# Reading a minibinder's interface with an SRCR domain

The surface this binder covers includes a strand near the target's amino terminus, the loops around it, a pair of aromatic side chains and the end of a helix. The target is an SRCR domain-containing protein from jawed vertebrates, and the binder is a 66-residue minibinder.

Target sequence: MEEGIIRLMNGSGPHEGRVEVFHDRHWGTVCDDGWDKKDGDVVCRMLGFRGIEEIYRMAAFGQGKGRIWMDDVACKGTEDSLLQCSFSSWGKTNCGHAEDAGVKCLRQ

Starting binder: MKEEVEELYEELEEILEEEPGVTVELNEEQLEVFIEIALERGSDYIIAARYDPDRGVYYLIFRRRQ

The two are predicted to dock like this:
Amino acid sequence: MEEGIIRLMNGSGPHEGRVEVFHDRHWGTVCDDGWDKKDGDVVCRMLGFRGIEEIYRMAAFGQGKGRIWMDDVACKGTEDSLLQCSFSSWGKTNCGHAEDAGVKCLRQ
Amino acid sequence: MKEEVEELYEELEEILEEEPGVTVELNEEQLEVFIEIALERGSDYIIAARYDPDRGVYYLIFRRRQ
């Protein structure tokens, strides 16, 4: 079972970057529609940080490649994994990579 | 490569019997193999990675689900 395999890319350091998700054997991105701090908090906690400092939209950390795997992500904020949050079906999106979501995590 | 990463995976599993999580450094090839092993095993762990562009390595976070 695939359960919350994620990475951050293209930040100035390991505490920030474009959020990418591993699905169907490929890394893909997350669209910034509905992207908020509750979503980012889940991501940052998965990565071992205390929580979210700031979310980013509009490919602030550069455009990814391949599929946009997740759209309309709506975490409660308490989830153990981004992939347990509510979102559109895998790969179902009207977004382009100019809308790739990112985070900056609280460095602890 | 795969055999070495399988040994690492098993060592980290043993650590997770006593610790809630562990972080290790991997290059991109090792990360890809680690993920493949985790998928083959049907693991119930949380796997996340963050890239350090200055060092050219990934920090892999491997944790039990809460």

All structures and outcomes here are computed, not measured. Every replacement is made in the binder, on the best design so far, called the current lead.

## Aspartate 54 to asparagine

How does this mutant compare with the current lead, our starting design?

Prediction: It probably matches it.

Loop residue Asp54 has no steady contact, and asparagine only grazes target Ser12. Contacts fade at binder Arg50 and Arg65 without apparent cost.

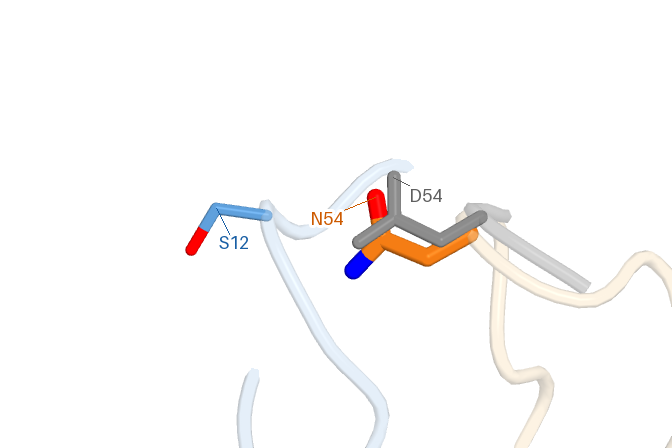
Aspartate 54 to asparagine near target Ser12, with the old side chain gray, the new orange and the target blue. Dashes in these pictures mark polar contacts in a single prediction; some don't hold up in repeat predictions, and the text doesn't count them.

## Glutamate 40 to aspartate, aspartate 44 to asparagine, isoleucine 46 to asparagine

Does this mutant gain or lose affinity?

Prediction: Neither; affinity looks unchanged.

Positions 40 and 44 stay off the target. In the binder's second strand, Asn46 trades packing on target Asp80 for a hydrogen bond to its backbone and contact with target Met46.

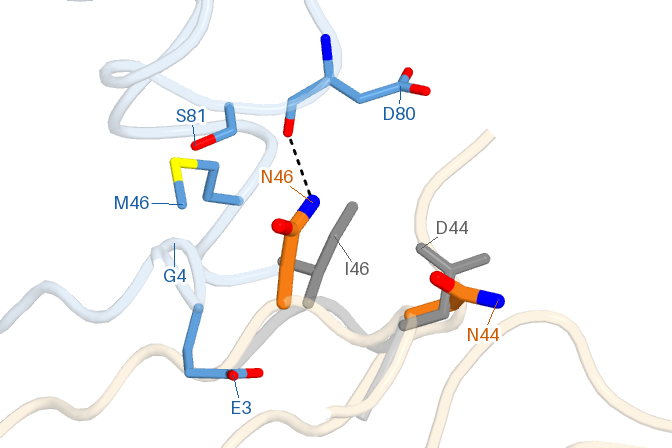
Isoleucine 46 and aspartate 44 to asparagine, with target Glu3, Met46 and Asp80.

## Alanine 49 to aspartate

Which binds more tightly, this mutant or the current lead?

Prediction: The current lead, by far.

Ala49 pairs its backbone with target Ile6 and Leu8, joining strand to strand. Aspartate yields no reliable bound structure, perhaps because this seam cannot accommodate its bulk or charge.

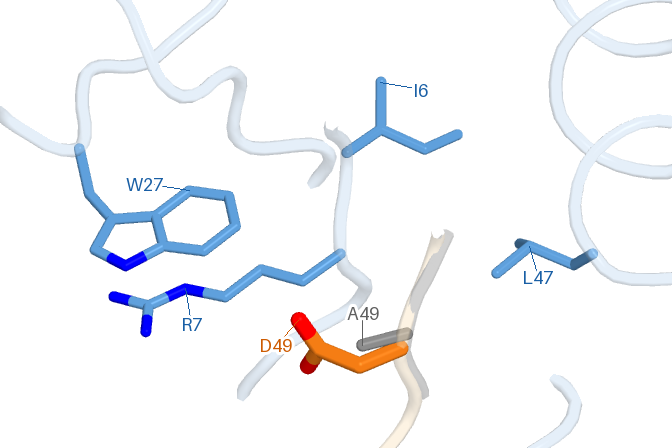
Alanine 49 to aspartate, with target Ile6, Arg7 and Leu47.

## Leucine 39 to isoleucine, aspartate 54 to glutamate

Should these replacements go forward?

Prediction: They are optional; binding seems unaffected.

Both preserve the chemistry. From the second helix, Ile39 rests on target Phe22 as leucine does, while Glu54 finds no steady partner. The current lead stays.

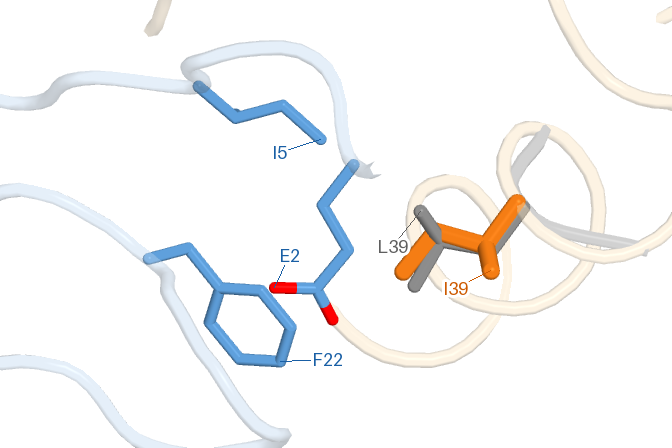
Leucine 39 to isoleucine, with target Ile5 and Phe22.

## Arginine 50 to glutamate, tyrosine 51 to arginine

Does this mutant bind less or more avidly?

Prediction: Far less avidly.

Arg50 lies against target Pro14, Leu47 and Phe49, and Tyr51 brushes target Leu8 and Met9. With new charges along this largely nonpolar stretch, the model cannot place the binder confidently. Either replacement could be responsible.

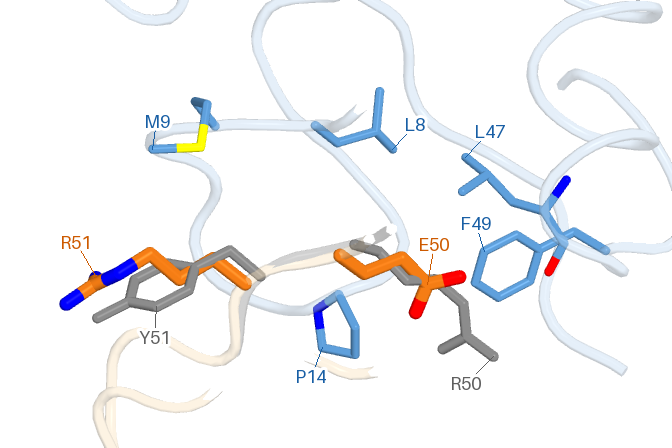
Arginine 50 to glutamate and tyrosine 51 to arginine, with target Met9, Pro14 and Leu47.

## Leucine 31 to phenylalanine, alanine 48 to methionine

How does this pair fare against the current lead?

Prediction: It probably underperforms.

Leu31, in the second helix, has no steady contact, whereas Ala48 nestles among target Ile6, Met46 and Leu47. No dependable complex emerges. Methionine may crowd that spot, though this mutant cannot separate the replacements.

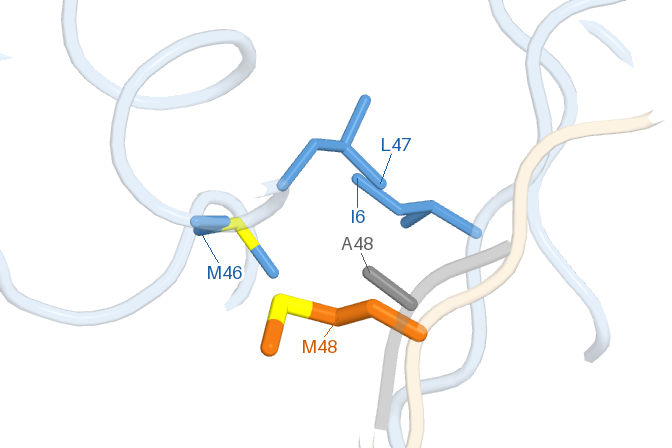
Alanine 48 to methionine, with target Ile6, Met46 and Leu47.

## Leucine 39 to glycine, isoleucine 47 to glutamine, arginine 63 to lysine

Is affinity gained or lost here?

Prediction: Neither; it holds about level.

Gly39 abandons target Phe22. Gln47 still touches target Ile5 but loses its backbone bond to Ile6, and Lys63 leaves target Met46 to bond with the Arg45 backbone. The contacts do not explain why these losses are tolerated.

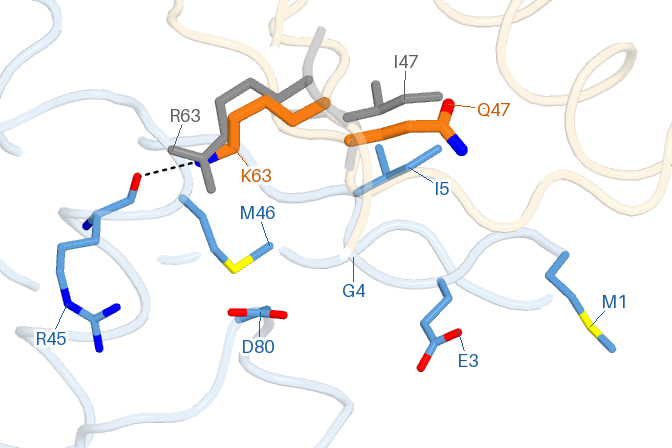
Isoleucine 47 to glutamine and arginine 63 to lysine, with target Ile5, Arg45 and Met46.

## Leucine 31 to phenylalanine

Which is the tighter binder, mutant or current lead?

Prediction: The mutant, which becomes the current lead.

Phenylalanine reaches target Trp27, which leucine does not, while binder Ile35 lets go of target Trp27 and Ile5. Aromatic packing plausibly supplies the gain. This also points to Met48 as the earlier pair's problem.

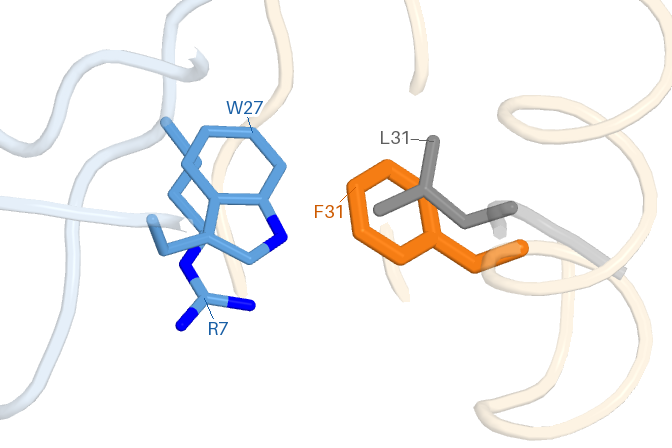
Leucine 31 to phenylalanine, with target Arg7 and Trp27.

## Arginine 50 to alanine

Should this replacement be kept?

Prediction: Yes; it seems to boost binding, and joins the current lead.

Alanine retains contact with target Pro14 but gives up Phe49 and the hydrogen bond to Leu47. Lost contacts cannot explain a gain; perhaps confining a long, charged chain here costs more than it returns.

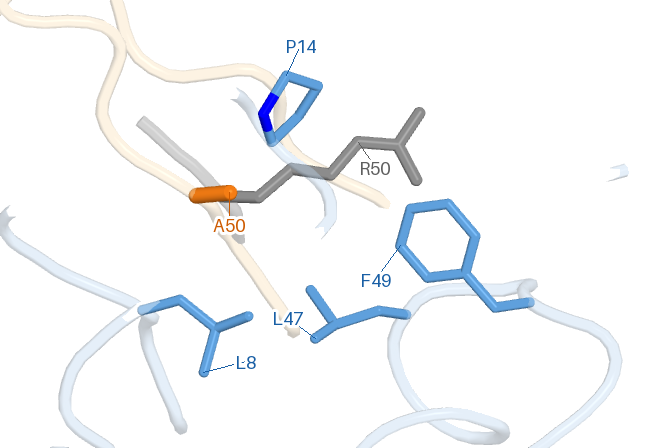
Arginine 50 to alanine, with target Pro14, Leu47 and Phe49.

## Leucine 39 to asparagine, isoleucine 46 to tyrosine, alanine 48 to leucine

Is this mutant a less or more avid binder?

Prediction: Much less avid.

Asn39 stays on target Phe22, and Tyr46 leaves target Asp80 for Gly4, Ser81 and Gln84. Leu48 loses target Ile6. Crowding at 48 is again a suspect, but is not isolated.

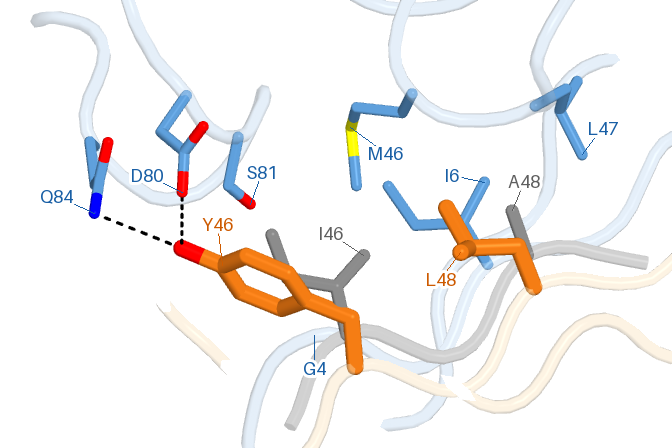
Alanine 48 to leucine and isoleucine 46 to tyrosine, with target Ile6, Leu47 and Gln84.

## Isoleucine 47 to serine, alanine 49 to glycine, isoleucine 61 to leucine

How does this combination measure up?

Prediction: It probably falls short of the current lead.

Strand pairing survives, and Leu61 still meets target Leu47. However, Ser47 no longer covers target Ile5, and flexible glycine may loosen the strand. Either could outweigh a new salt bridge from binder Glu36 to target Arg25.

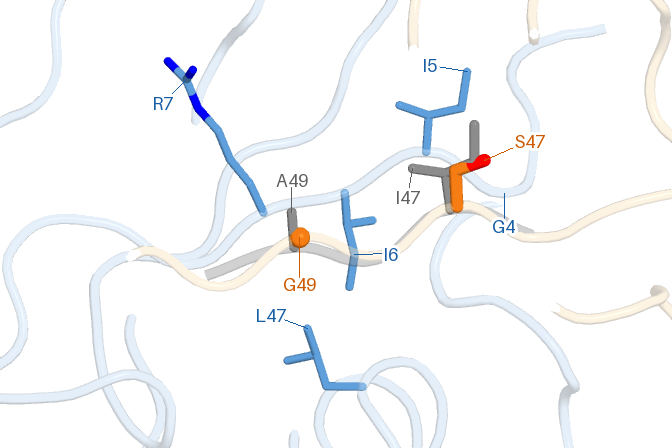
Alanine 49 to glycine and isoleucine 47 to serine, with target Ile5 and Ile6.

## Isoleucine 46 to asparagine

Does affinity rise or fall?

Prediction: Neither; it appears unchanged.

A hydrogen bond to target Asp80 replaces packing against it, apparently an even exchange. The current lead keeps isoleucine.

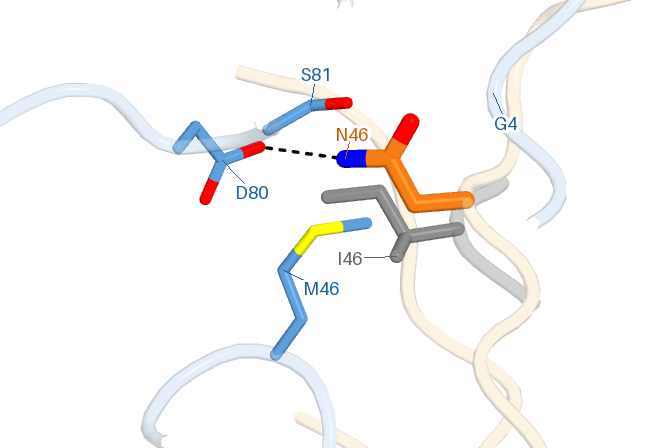
Isoleucine 46 to asparagine, with target Asp80 and Ser81.

## Isoleucine 47 to glutamate

Which holds the target more tightly, mutant or current lead?

Prediction: The current lead, by a wide margin.

Glutamate loses the packing on target Ile5 and the backbone bond to Gly4. The binder shifts, and its Ala49 separates from target Leu8. Since similarly sized glutamine is tolerated in an earlier combination, charge is the likely trouble.

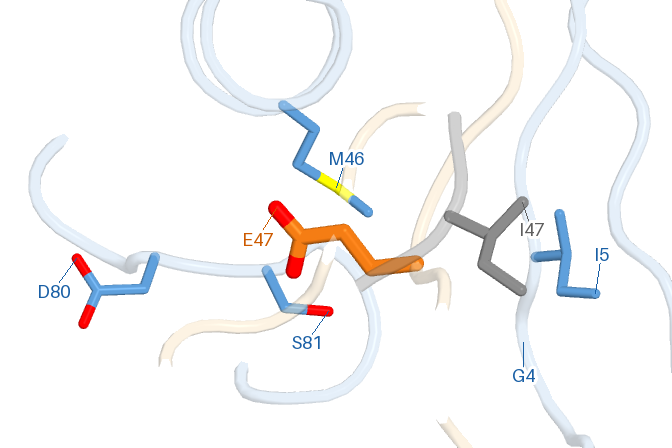
Isoleucine 47 to glutamate, with target Gly4 and Ile5.

## Tyrosine 45 to phenylalanine, alanine 48 to histidine, glutamine 66 to asparagine

Should we carry these forward?

Prediction: No; they seem to undermine binding severely.

Position 45 remains marginal, and Asn66 drops the bond to target Asp80. His48 reaches target Gly4 but loses Leu47, while binder Ile47 loses its strand pairing. The ring may pry the strands apart, though the other replacements could contribute.

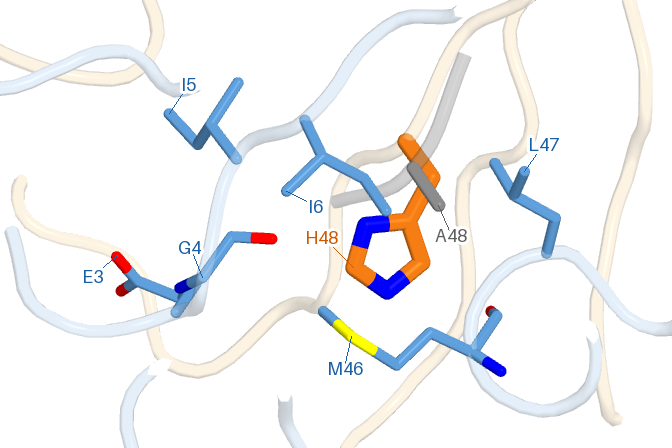
Alanine 48 to histidine, with target Gly4, Ile6 and Met46.

## Isoleucine 46 to asparagine, tyrosine 51 to glutamate, isoleucine 61 to valine

Does this combination bind less or more avidly?

Prediction: More avidly, so all three enter the current lead.

Glu51 keeps tyrosine's contacts with target Leu8 and Met9 and adds a hydrogen bond to the Asn10 backbone. Asn46 bonds to target Asp80, and Val61 remains on target Leu47. Asn46 alone is neutral, suggesting that the gain involves 51, 61 or the combination.

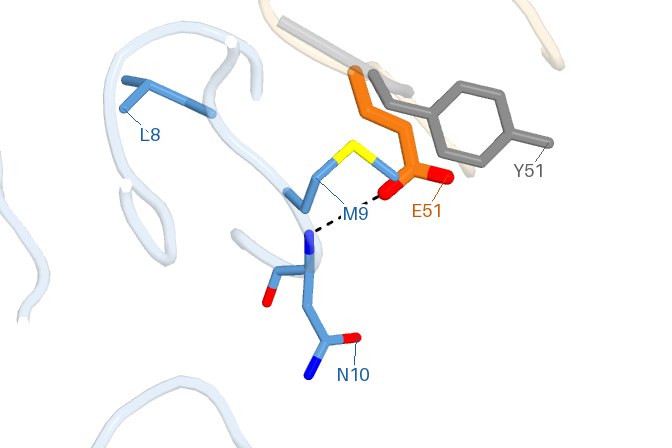
Tyrosine 51 to glutamate, with target Leu8, Met9 and Asn10.

## Alanine 48 to leucine

How does this mutant stand against the current lead?

Prediction: It probably underperforms badly.

Leucine still touches target Met46 and Leu47 but loses Ile6, and binder Asn46 releases target Asp80. Position 48 is now isolated, and the space appears too small for leucine, however suitably hydrophobic it is.

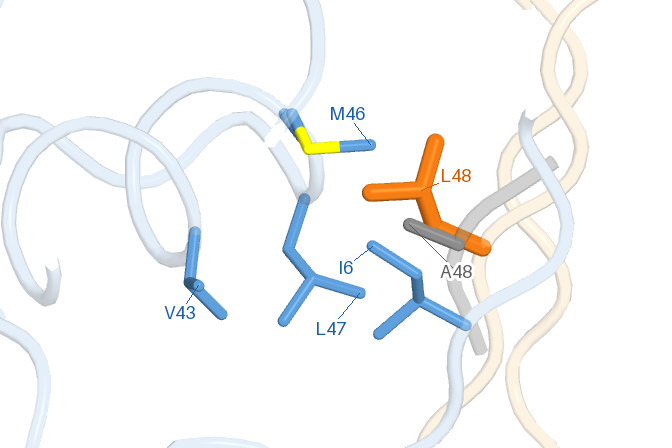
Alanine 48 to leucine, with target Ile6, Val43, Met46 and Leu47.

## Alanine 49 to arginine

Does this replacement win or lose affinity?

Prediction: It loses a great deal.

Where alanine pairs with target Ile6 and Leu8, arginine leaves the binder's placement uncertain. Both charges now fare poorly here, suggesting that the seam needs something small and neutral.

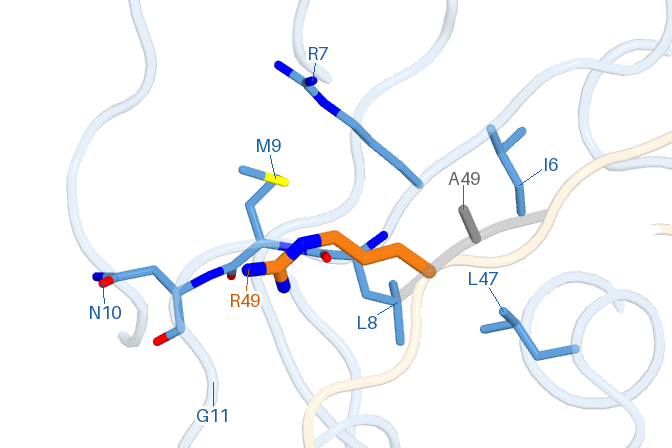
Alanine 49 to arginine, overlaid on the current lead's pose, with target Ile6, Arg7 and Leu8.

## Tyrosine 45 to glutamine, alanine 49 to arginine, arginine 63 to lysine

Which binds more tightly, this combination or the current lead?

Prediction: The current lead, by a long way.

Tyr45 and Arg63 only skim the target, and again no trustworthy complex forms. Arg49 does this alone, and its companions offer no rescue.

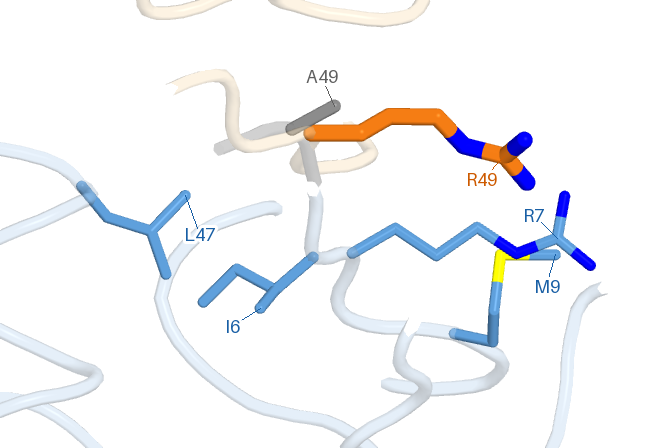
Alanine 49 to arginine, overlaid on the current lead's pose, with target Ile6, Arg7 and Met9.

## Isoleucine 35 to valine, serine 43 to leucine

Should this pair be adopted?

Prediction: Yes; binding seems to improve, and both are kept.

Val35 preserves contact with target Ile5 and Phe22. Loop residue Ser43 scarcely reaches the target, whereas leucine settles against its Glu3 and Ile5. That added cover may outweigh binder Ile47's lost bond to target Gly4, though neither replacement is tested alone.

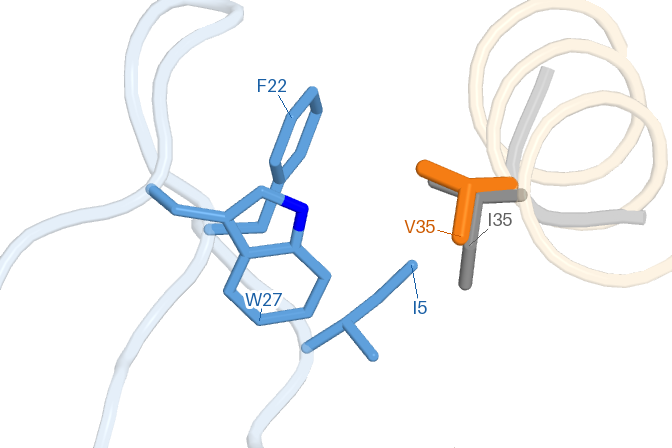
Isoleucine 35 to valine, with target Ile5, Phe22 and Trp27.

## What this target wants

That mutant is the best overall, with a confidently modelled interface and far better predicted binding than the start.

Final binder: MKEEVEELYEELEEILEEEPGVTVELNEEQFEVFVEIALERGLDYNIAAAEDPDRGVYYLVFRRRQ

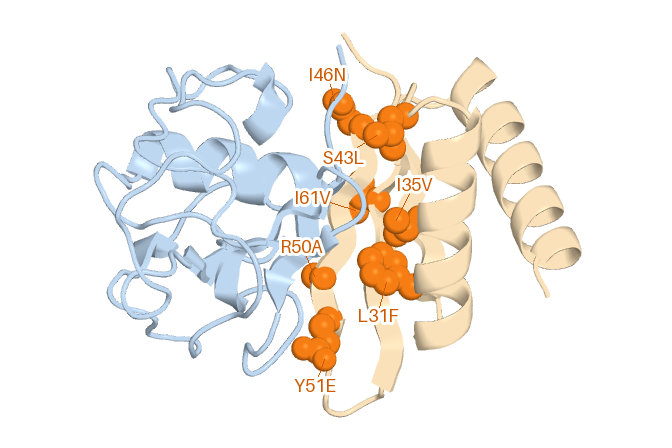
The final complex, with the target pale blue, the binder pale orange and changed side chains as orange spheres.

The predictions favor a binder strand whose backbone pairs with target Ile6 and Leu8 through positions 47, 49 and 51. Alanine suits 48, 49 and 50, and isoleucine at 47 covers target Ile5. Glu51 can reach the target's Asn10 backbone, although its own contribution is unresolved.

Around that strand, they favor nonpolar cover: aromatic Phe31 on target Trp27, Val35 on target Ile5 and Phe22, Leu43 on target Ile5, and Val61 on target Leu47. Positions 39, 46 and 54 appear more forgiving. The replacements to avoid, as modelled, are anything bulky at 48, either charge at 49 and negative charge at 47.